Editing a minibinder against the ribonuclease VapC

The target was the ribonuclease VapC from Luteitalea, in a sequence that may represent just one domain of the protein. The site was a mostly helical surface, with leucines and valines surrounded by polar and acidic residues and a proline-containing loop to one side. All structures and outcomes here were computed rather than measured, so the predicted effects on binding may be mistaken.

Target sequence: MTTPVHLDTSFLVRSVCPENVEAASLLEWLEQGRPVMISAMVWAEFLCGPLTDGQRTLAMQVVGEPVAVGGREAELAARLYNTSGRRRGSLADCLIAAAAIEGGAPLATADNSFARFADAGLLLA

Starting binder, 89 residues: MLDKNREYTIKEAAIHLMRVFADSKKLVEEEFGEEAAEKIIKDAVDNFYDYIGEVQEHKEPGNDYYTFEELDELLKRFKEGIEEAKRRV

Here is the predicted structure of the unmutated complex.
């Protein structure tokens, strides 16, 4: 069983600090050989954060090349946005959810707001 | 468990370091309690992240792995950092 898992930005940020439960979850998945993925949107948000060079390096080494956000993801993200209240500033979250759904993977997140996409097919890890 | 006879990809090394962080956190918690251990481990890990950045800058382009000796030296450096952080608590 090798179903991948996608990470959102909140999860990735917390996962580089061993005191957070997200670090333990990520480590377990990596040791089991489970594919761990992020979208290009997550990578962009992560790099905008106040991270040390070492934190960026470790994250890049374990998650690898980000998944591109293409037209299919964009169309689904727009549908998610339009059917979940058109919340100001939420398009990035919609893109992240869309990437996980299109990739056939649950999303690991520390942000409870992603639960609102469950009816559209988002599974949470 | 490191194998003296192989090289490790950058990803394999990173996963091993994360395992060492987790195991070290558990041991320090047993000795100092959870609250003090959080400070000790955070300090040691933050300093170690700066060190890893420097090591990666010095690797030759296209060299995407560590020898046992290189990875063992990284681990020794992290453990020294833990001992140093313990003295500040």
């Amino acid at each position: 069983m090798t179903t991948p898992v996608h990470l959102d930005t909140s999860f990735l940020v917390r996962s580089v600090c061993p005191e957070n439960v997200e670090a333990a979850s990520l480590l377990e998945w990596l040791e089991q050989g489970r594919p761990v993925m992020i979208s290009a949107m997550v990578w962009a948000e992560f790099l905008c954060g106040p991270l040390t060079d070492g934190q960026r390096t470790l994250a890049m080494q374990v998650v690898g090349e980000p998944v591109a956000v293409g037209g299919r993801e964009a169309e689904l993200a727009a549908r998610l946005y339009n059917t979940s209240g058109r919340r100001r500033g939420s398009l990035a979250d919609c893109l992240i959810a869309a990437a996980a759904i299109e990739g056939g993977a649950p999303l690991a997140t520390a942000d409870n707001s992603f639960a609102r996409f469950a009816d559209a097919g988002l599974l949470l890890a | 468990m490191l194998d003296k006879n192989r090289e490790y990809t950058i990803k394999e090394a990173a996963i091993h370091l994360m395992r060492v962080f987790a195991d070290s956190k558990k041991l320090v918690e047993e000795e100092f309690g959870e609250e003090a251990a959080e400070k000790i481990i955070k300090d040691a890990v933050d300093n170690f992240y700066d060190y890893i950045g420097e090591v990666q800058e010095h690797k030759e382009p296209g060299n995407d792995y560590y020898t046992f000796e290189e990875l063992d030296e990284l681990l020794k450096r992290f453990k020294e950092g833990i001992e140093e952080a313990k003295r500040r608590v």

In the starting model, the binder's first helix lay across the target's Leu26, Leu27, Leu30, Gln61 and Val62, and its Arg19 formed a salt bridge with target Glu31. Binder Phe21, Lys25 and Val45 gathered around Pro18 in the target loop. From the second helix, binder Tyr49 and Gln56 reached the target stretch from Gly54 to Gln61, with Tyr49 also hydrogen-bonding to the backbone of target Val16. Each mutant was compared with the best design up to that point, called the parent sequence.

The first mutant, p.Ile10Asp, outperformed the parent sequence in silico. At this position in the first helix, both isoleucine and aspartate rested against target Gln61. Elsewhere, binder Ala14 gained contact with target Leu58, and binder Ile52 with target Gly54. A small polar side chain may suit a glutamine neighbour better than a branched hydrocarbon does, and may have let the helices settle closer. The edit was carried forward.

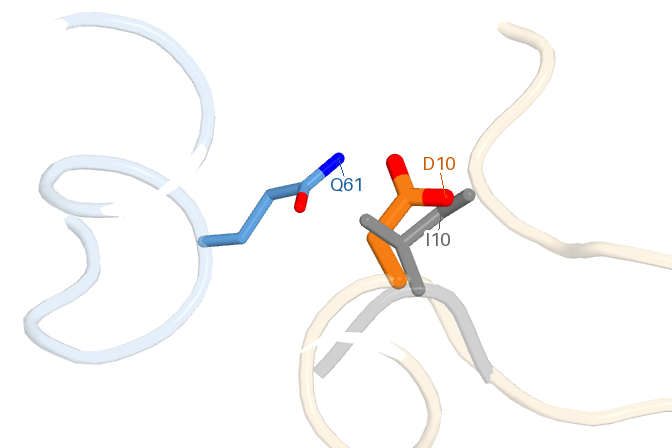
The p.Ile10Asp edit beside target Gln61, with the old side chain in gray, the new one in orange and target residues in blue. Throughout, dashed lines are the polar contacts of just the one model drawn; the description keeps to bonds found in a majority of the models.

With p.Ala14Met and p.Arg19Gln together, the mutant underperformed in silico by a wide margin. Methionine extended the alanine's contact with target Leu58 to Gln61. Glutamine stayed against target Leu27 but replaced the salt bridge to Glu31 with a hydrogen bond. Binder Asp10 gained a hydrogen bond to target Gln61, while binder Tyr49 lost its packing against target Val16. Crowding at position 14, the missing charge at 19, or both could have been responsible, and the pair was dropped.

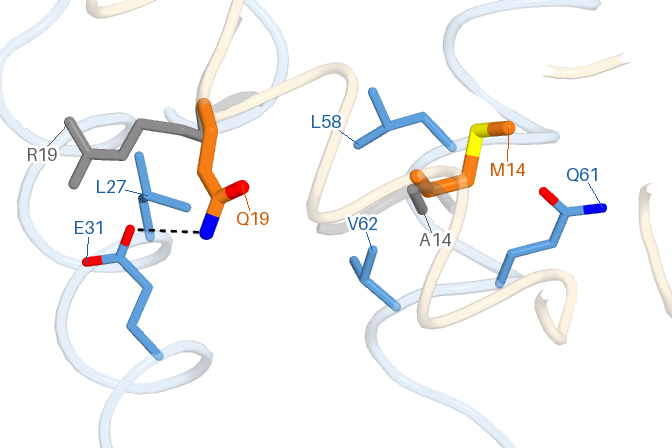
The p.Ala14Met and p.Arg19Gln edits with target Leu27, Glu31, Leu58, Gln61 and Val62.

Combining p.Ile15Val and p.Glu57Pro left in silico performance about level with the parent sequence. Valine, in the first helix, preserved the isoleucine's contact with target Leu30. In the second helix, proline removed a negative charge near target Asp53 and only grazed Thr57. Binder Met18 gained target Leu58, but binder Gln56 lost target Thr57. Either both edits mattered little or their effects cancelled, and neither was kept.

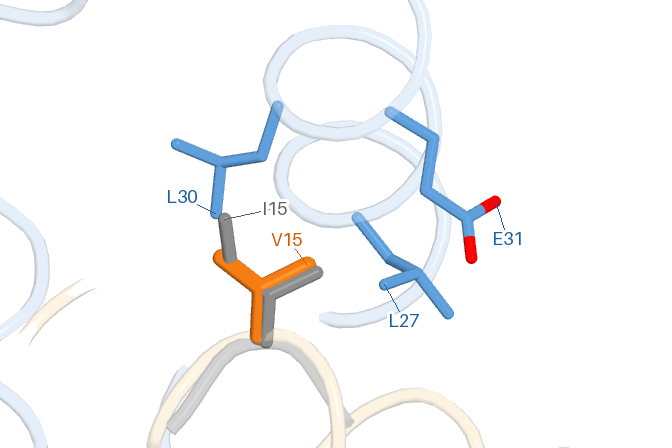
The p.Ile15Val edit with target Leu27, Leu30 and Glu31.

The p.Ile15Phe mutant heavily underperformed in silico. Where isoleucine had met only target Leu30, the aromatic ring reached Ala23, Leu26 and Leu27 as well. Broader hydrophobic contact was therefore no guarantee of a better design. Accommodating the ring may have disturbed the way the first helix sat on the target. Ile15 stayed.

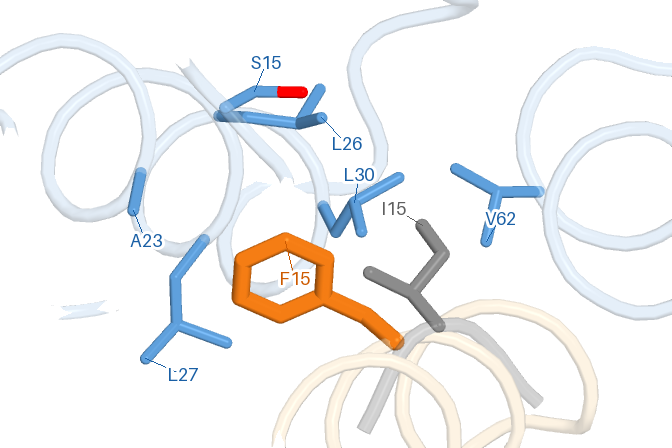
The p.Ile15Phe edit, with the old binder laid onto the new pose, near target Ala23, Leu26, Leu27 and Leu30.

Next came p.Tyr49Ile, which also underperformed substantially in silico. The tyrosine had lain against target Val16, Gly54, Gln55 and Leu58 while hydrogen-bonding to the Val16 backbone. Isoleucine, shorter and without a hydroxyl, retained only Gly54 and Gln55. Binder Ala14 and Ile52 lost their contacts with target Leu58 and Gly54 respectively, although binder Lys42 picked up target Glu19. The tyrosine seemed to tie the two sides of the site together, and it was retained.

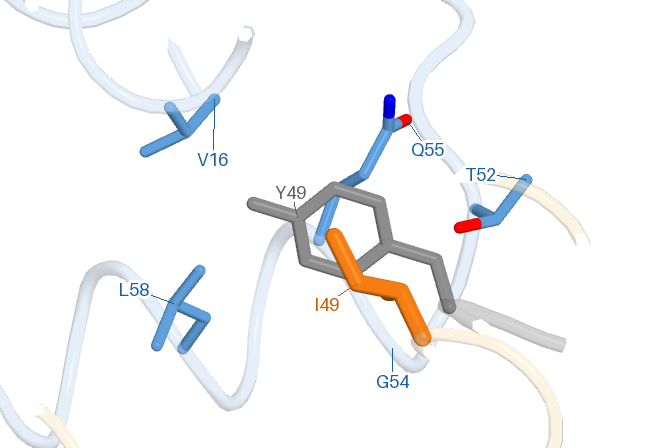
The p.Tyr49Ile edit among target Val16, Gly54, Gln55 and Leu58.

The p.Ile15Leu mutant underperformed the parent sequence in silico and was set aside. Leucine touched target Leu30 just as isoleucine had, so the contacts did not explain the result. The two side chains are equal in size but branch at different carbons. Taken with the valine and phenylalanine mutants, this hinted at a preference for a compact side chain that branches close to the backbone.

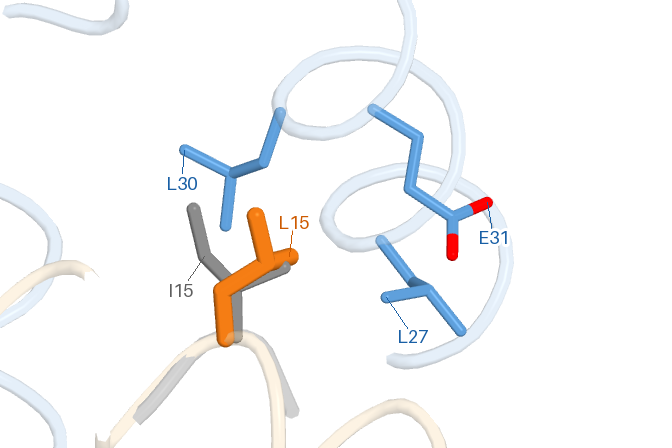
The p.Ile15Leu edit with target Leu27, Leu30 and Glu31.

A mutant carrying p.Leu17Ile and p.Glu38Lys outperformed the parent sequence in silico. In the first helix, Leu17 had only brushed target Leu58, whereas isoleucine made firm contact with it. In the second helix, Glu38 had been at the fringe of target Glu19, and lysine had no lasting partner on the target. Closer hydrophobic packing and the removal of an acid near another acid were both plausible benefits, but their shares could not be separated. Both edits entered the parent sequence.

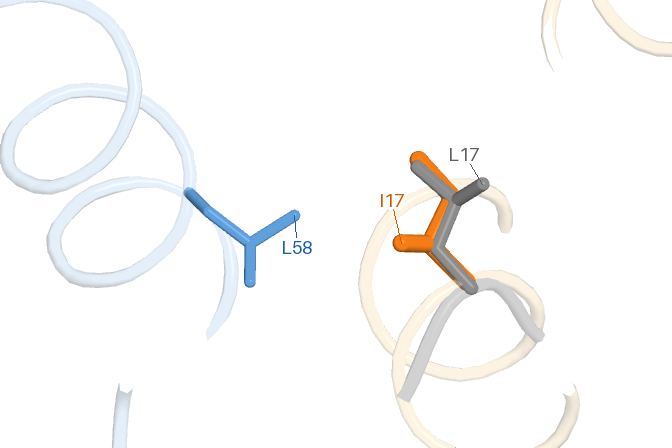
The p.Leu17Ile edit beside target Leu58.

Introducing p.Met1Gly made no appreciable difference in silico. This residue sat in the loop at the binder's N-terminus, and neither methionine nor glycine engaged the target consistently. Removing the side chain apparently left the interface undisturbed, and the edit was not adopted.

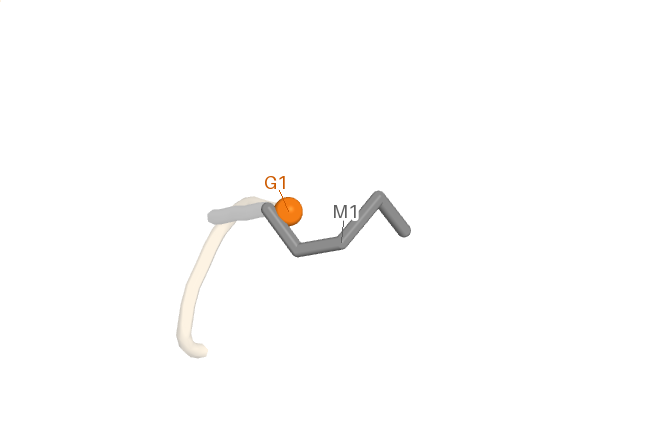
The p.Met1Gly edit, with no target residue near enough to be drawn.

In silico, p.Tyr49Gln underperformed the parent sequence by a large amount. Glutamine kept contact with target Gly54, including a hydrogen bond between the two backbones, but gave up the tyrosine's contacts with Val16, Gln55 and Leu58. Binder Ile52 came away from target Gly54 and Thr57, and binder Lys25 from target Pro18, while binder Phe21 gained target Leu58. Neither an aliphatic nor a polar replacement had stood in for Tyr49, suggesting that its combination of a broad ring and a far-reaching hydroxyl mattered. The edit was discarded.

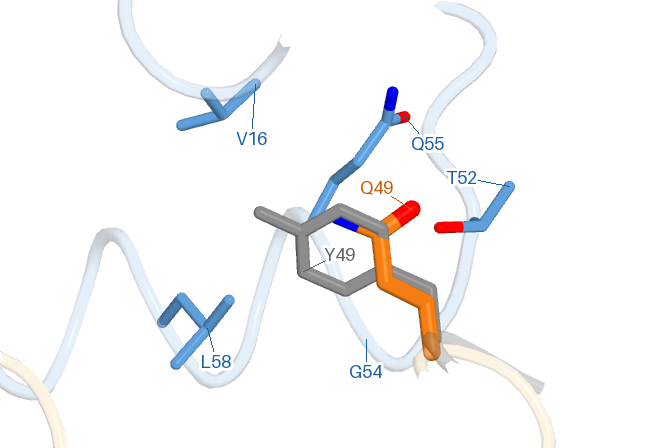
The p.Tyr49Gln edit among target Val16, Gly54, Gln55 and Leu58.

Pairing p.Lys11Pro with p.Lys25Ser gave a mutant that greatly underperformed in silico. The lysines, near opposite ends of the first helix, had leaned on target Val62 and Pro18 respectively. Proline made only glancing contact with target Gln61, and serine scarcely reached Pro18. Binder Arg19 lost target Leu27, binder Ile52 lost target Thr57, and binder Glu57 came near the like charge of target Asp53. Both edits removed a long side chain, and proline may also have strained the helix, so neither could be blamed alone. Both lysines remained.

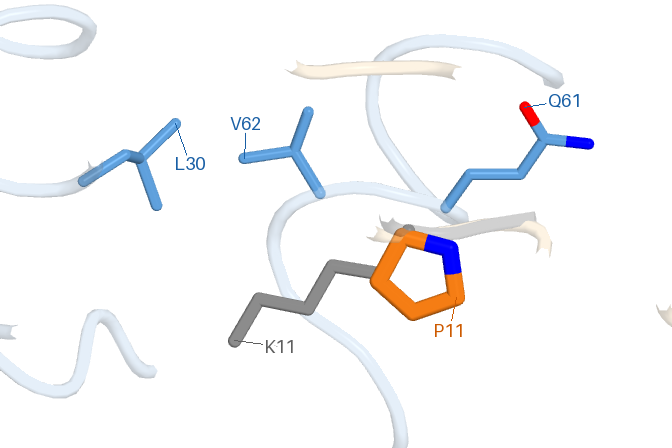
The p.Lys11Pro edit with target Leu30, Gln61 and Val62.

On its own, p.Phe21Lys underperformed sharply in silico. The phenylalanine, in the first helix, had rested on target Pro18, whereas lysine merely skimmed Val16. Binder Ala14 also parted from target Leu58, and binder Ile52 from target Thr57. Aromatic rings pair well with the ring of proline, and a flexible, charged chain probably could not provide the same support. Phe21 was kept.

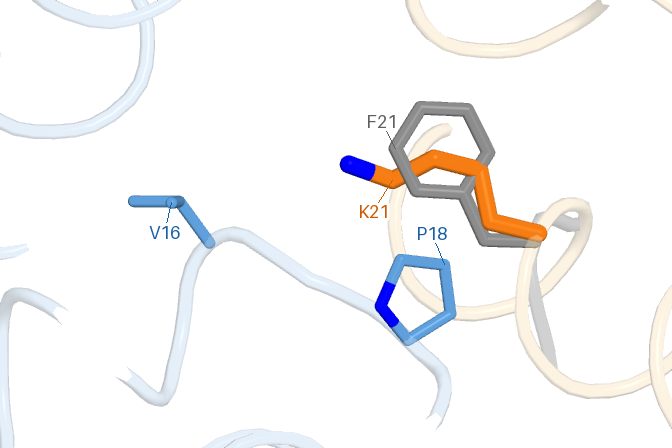
The p.Phe21Lys edit beside target Val16 and Pro18.

The mutant with p.Ile15Tyr underperformed in silico. Tyrosine left target Leu30 for Leu27 and Glu31, forming a hydrogen bond with the latter, and binder Ile52 lost touch with target Thr57. The new bond apparently did not repay the poorer fit. This agreed with the idea that position 15 suited a compact, beta-branched residue, and isoleucine again stayed.

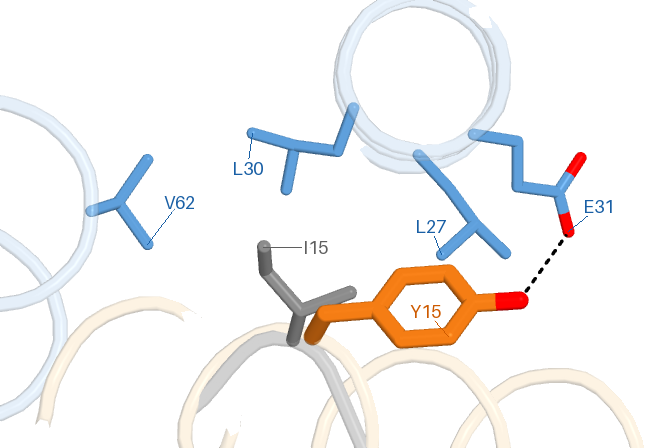
The p.Ile15Tyr edit with target Leu27, Leu30, Glu31 and Val62.

Exchanging basic residues through p.Arg19Lys and p.Lys25Arg produced a mutant that underperformed in silico. Lys19 preserved both the contact with target Leu27 and the salt bridge to Glu31. At position 25, arginine lay against target Glu19, where lysine had been against Pro18. Conserving charge was thus not enough. The move away from the proline or a different salt-bridge geometry might have been the cost, and the pair was not taken forward.

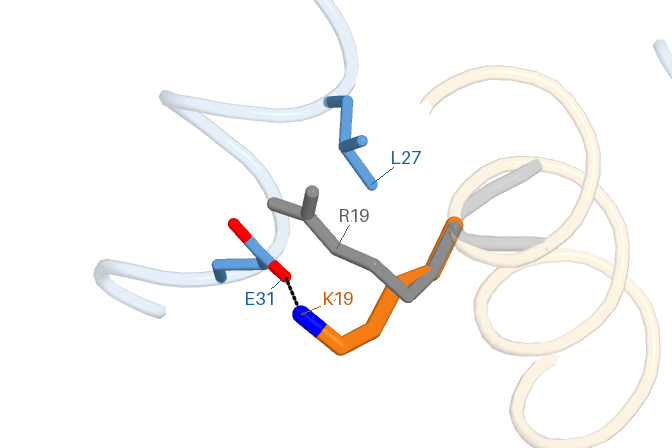
The p.Arg19Lys edit beside target Leu27 and Glu31.

With p.Ile52Leu, the mutant outperformed the parent sequence in silico. Both residues, in the second helix, contacted target Gly54 and Thr57, and binder Met18 now also met target Leu58. The unchanged partners at position 52 offered little explanation. Leucine favors helices more than isoleucine does, and its shape may have fitted better over the flat surface left by the glycine. This mutant became the parent sequence.

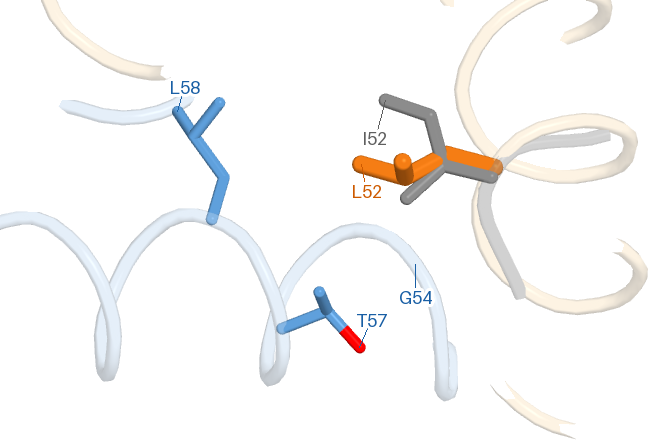
The p.Ile52Leu edit with target Gly54, Thr57 and Leu58.

The p.Ala14Val mutant underperformed in silico. Valine added target Gln61 and Val62 to the alanine's contact with Leu58. However, binder Ile17 and Met18 both lost target Leu58, and binder Arg19 lost target Leu27, although Met18 gained target Ala23. The extra bulk probably propped the first helix away from the surface, a reading that also fitted the earlier mutant containing Met14. Alanine was retained.

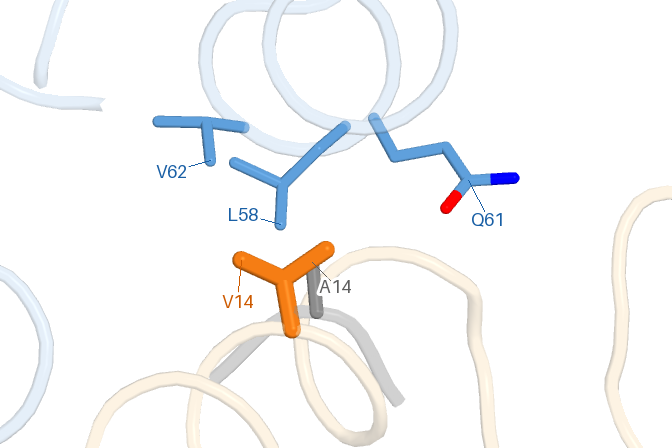
The p.Ala14Val edit with target Leu58, Gln61 and Val62.

For p.Lys42Ala, in silico performance matched the parent sequence closely. Neither the lysine nor the alanine at this second-helix position held a persistent contact with the target. The long, charged side chain seemed dispensable, but removing it offered no advantage and the edit was left out.

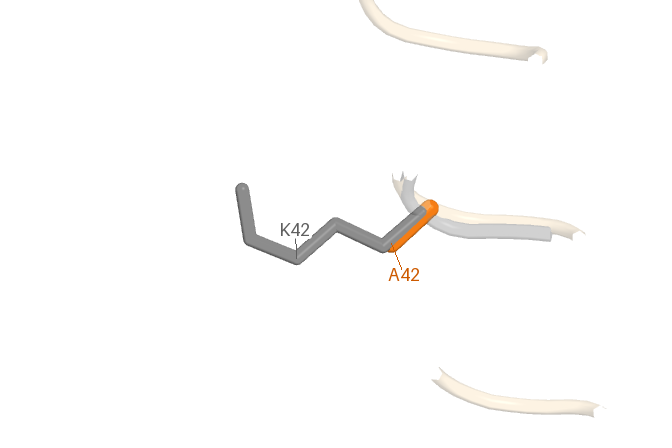
The p.Lys42Ala edit, with no target residue close enough to show.

The charge reversal p.Lys79Glu neither outperformed nor underperformed in silico to any notable degree. Position 79 lay in the third helix and had no stable target contact with either charge, which probably explained the indifference. The parent sequence was unchanged.

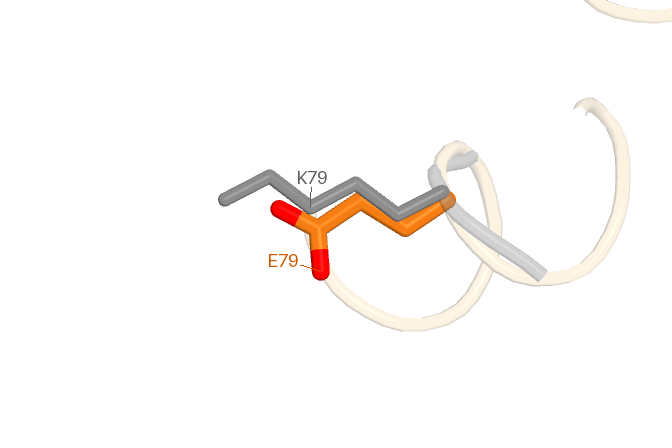
The p.Lys79Glu edit, with no target residue within drawing range.

The p.Asp72Met mutant performed much like the parent sequence in silico. It replaced an acid with a hydrophobic side chain in the third helix, but neither residue settled against the target. With no target surface to cover, methionine presumably had little to add, and it was not kept.

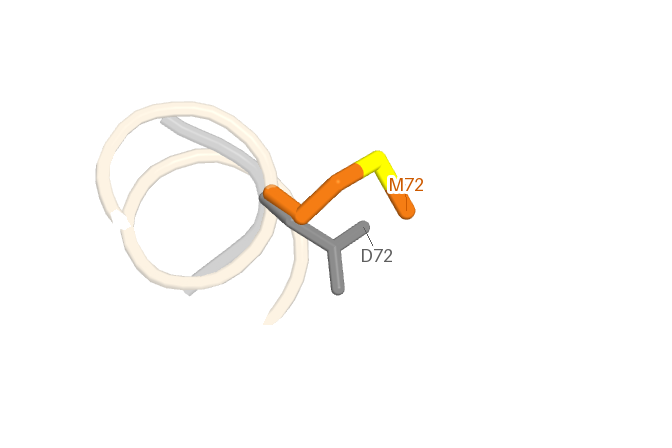
The p.Asp72Met edit, with no target residue nearby to draw.

The best design overall carried p.Ile10Asp, p.Leu17Ile, p.Glu38Lys and p.Ile52Leu. It far outperformed the starting binder in silico, and its interface was predicted with confidence. In that model, binder Tyr66, on a strand, also touched and hydrogen-bonded to target Gln61.

Final sequence: MLDKNREYTDKEAAIHIMRVFADSKKLVEEEFGEEAAKKIIKDAVDNFYDYLGEVQEHKEPGNDYYTFEELDELLKRFKEGIEEAKRRV

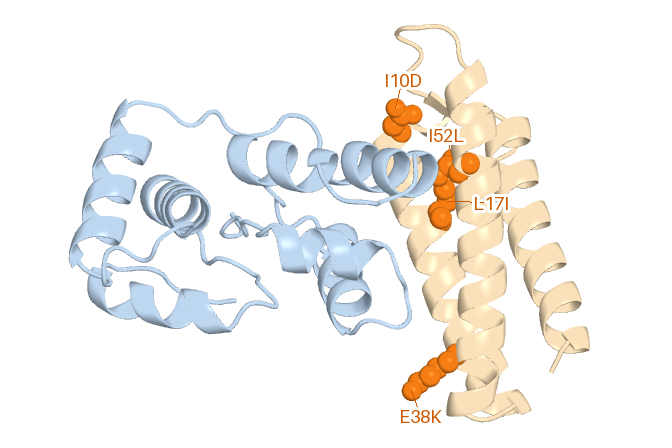
The whole final complex, with the target in pale blue, the binder in pale orange and the side chains that differ from the start as orange spheres.

For this target, the predictions favored two aromatic anchors on the binder: Tyr49, spanning target Val16 to Leu58 and hydrogen-bonding to the Val16 backbone, and Phe21 against target Pro18. Around the target's leucines they favored closely fitted nonpolar residues, with a small Ala14 at Leu58 alongside Ile17 and Met18, and a beta-branched residue at position 15 against Leu30. Leucine was preferred to isoleucine at binder position 52, over target Gly54 and Thr57, and aspartate to isoleucine at position 10, beside target Gln61. Binder Arg19, bridging to target Glu31, and Lys11 and Lys25 appeared worth keeping, although they, like Ile17 and Lys38, were only tested in paired edits. The predictions argued against replacing either aromatic anchor, enlarging position 14, or placing leucine or a ring at position 15, even when that added contacts. Single edits at positions without steady target contact brought no predicted benefit.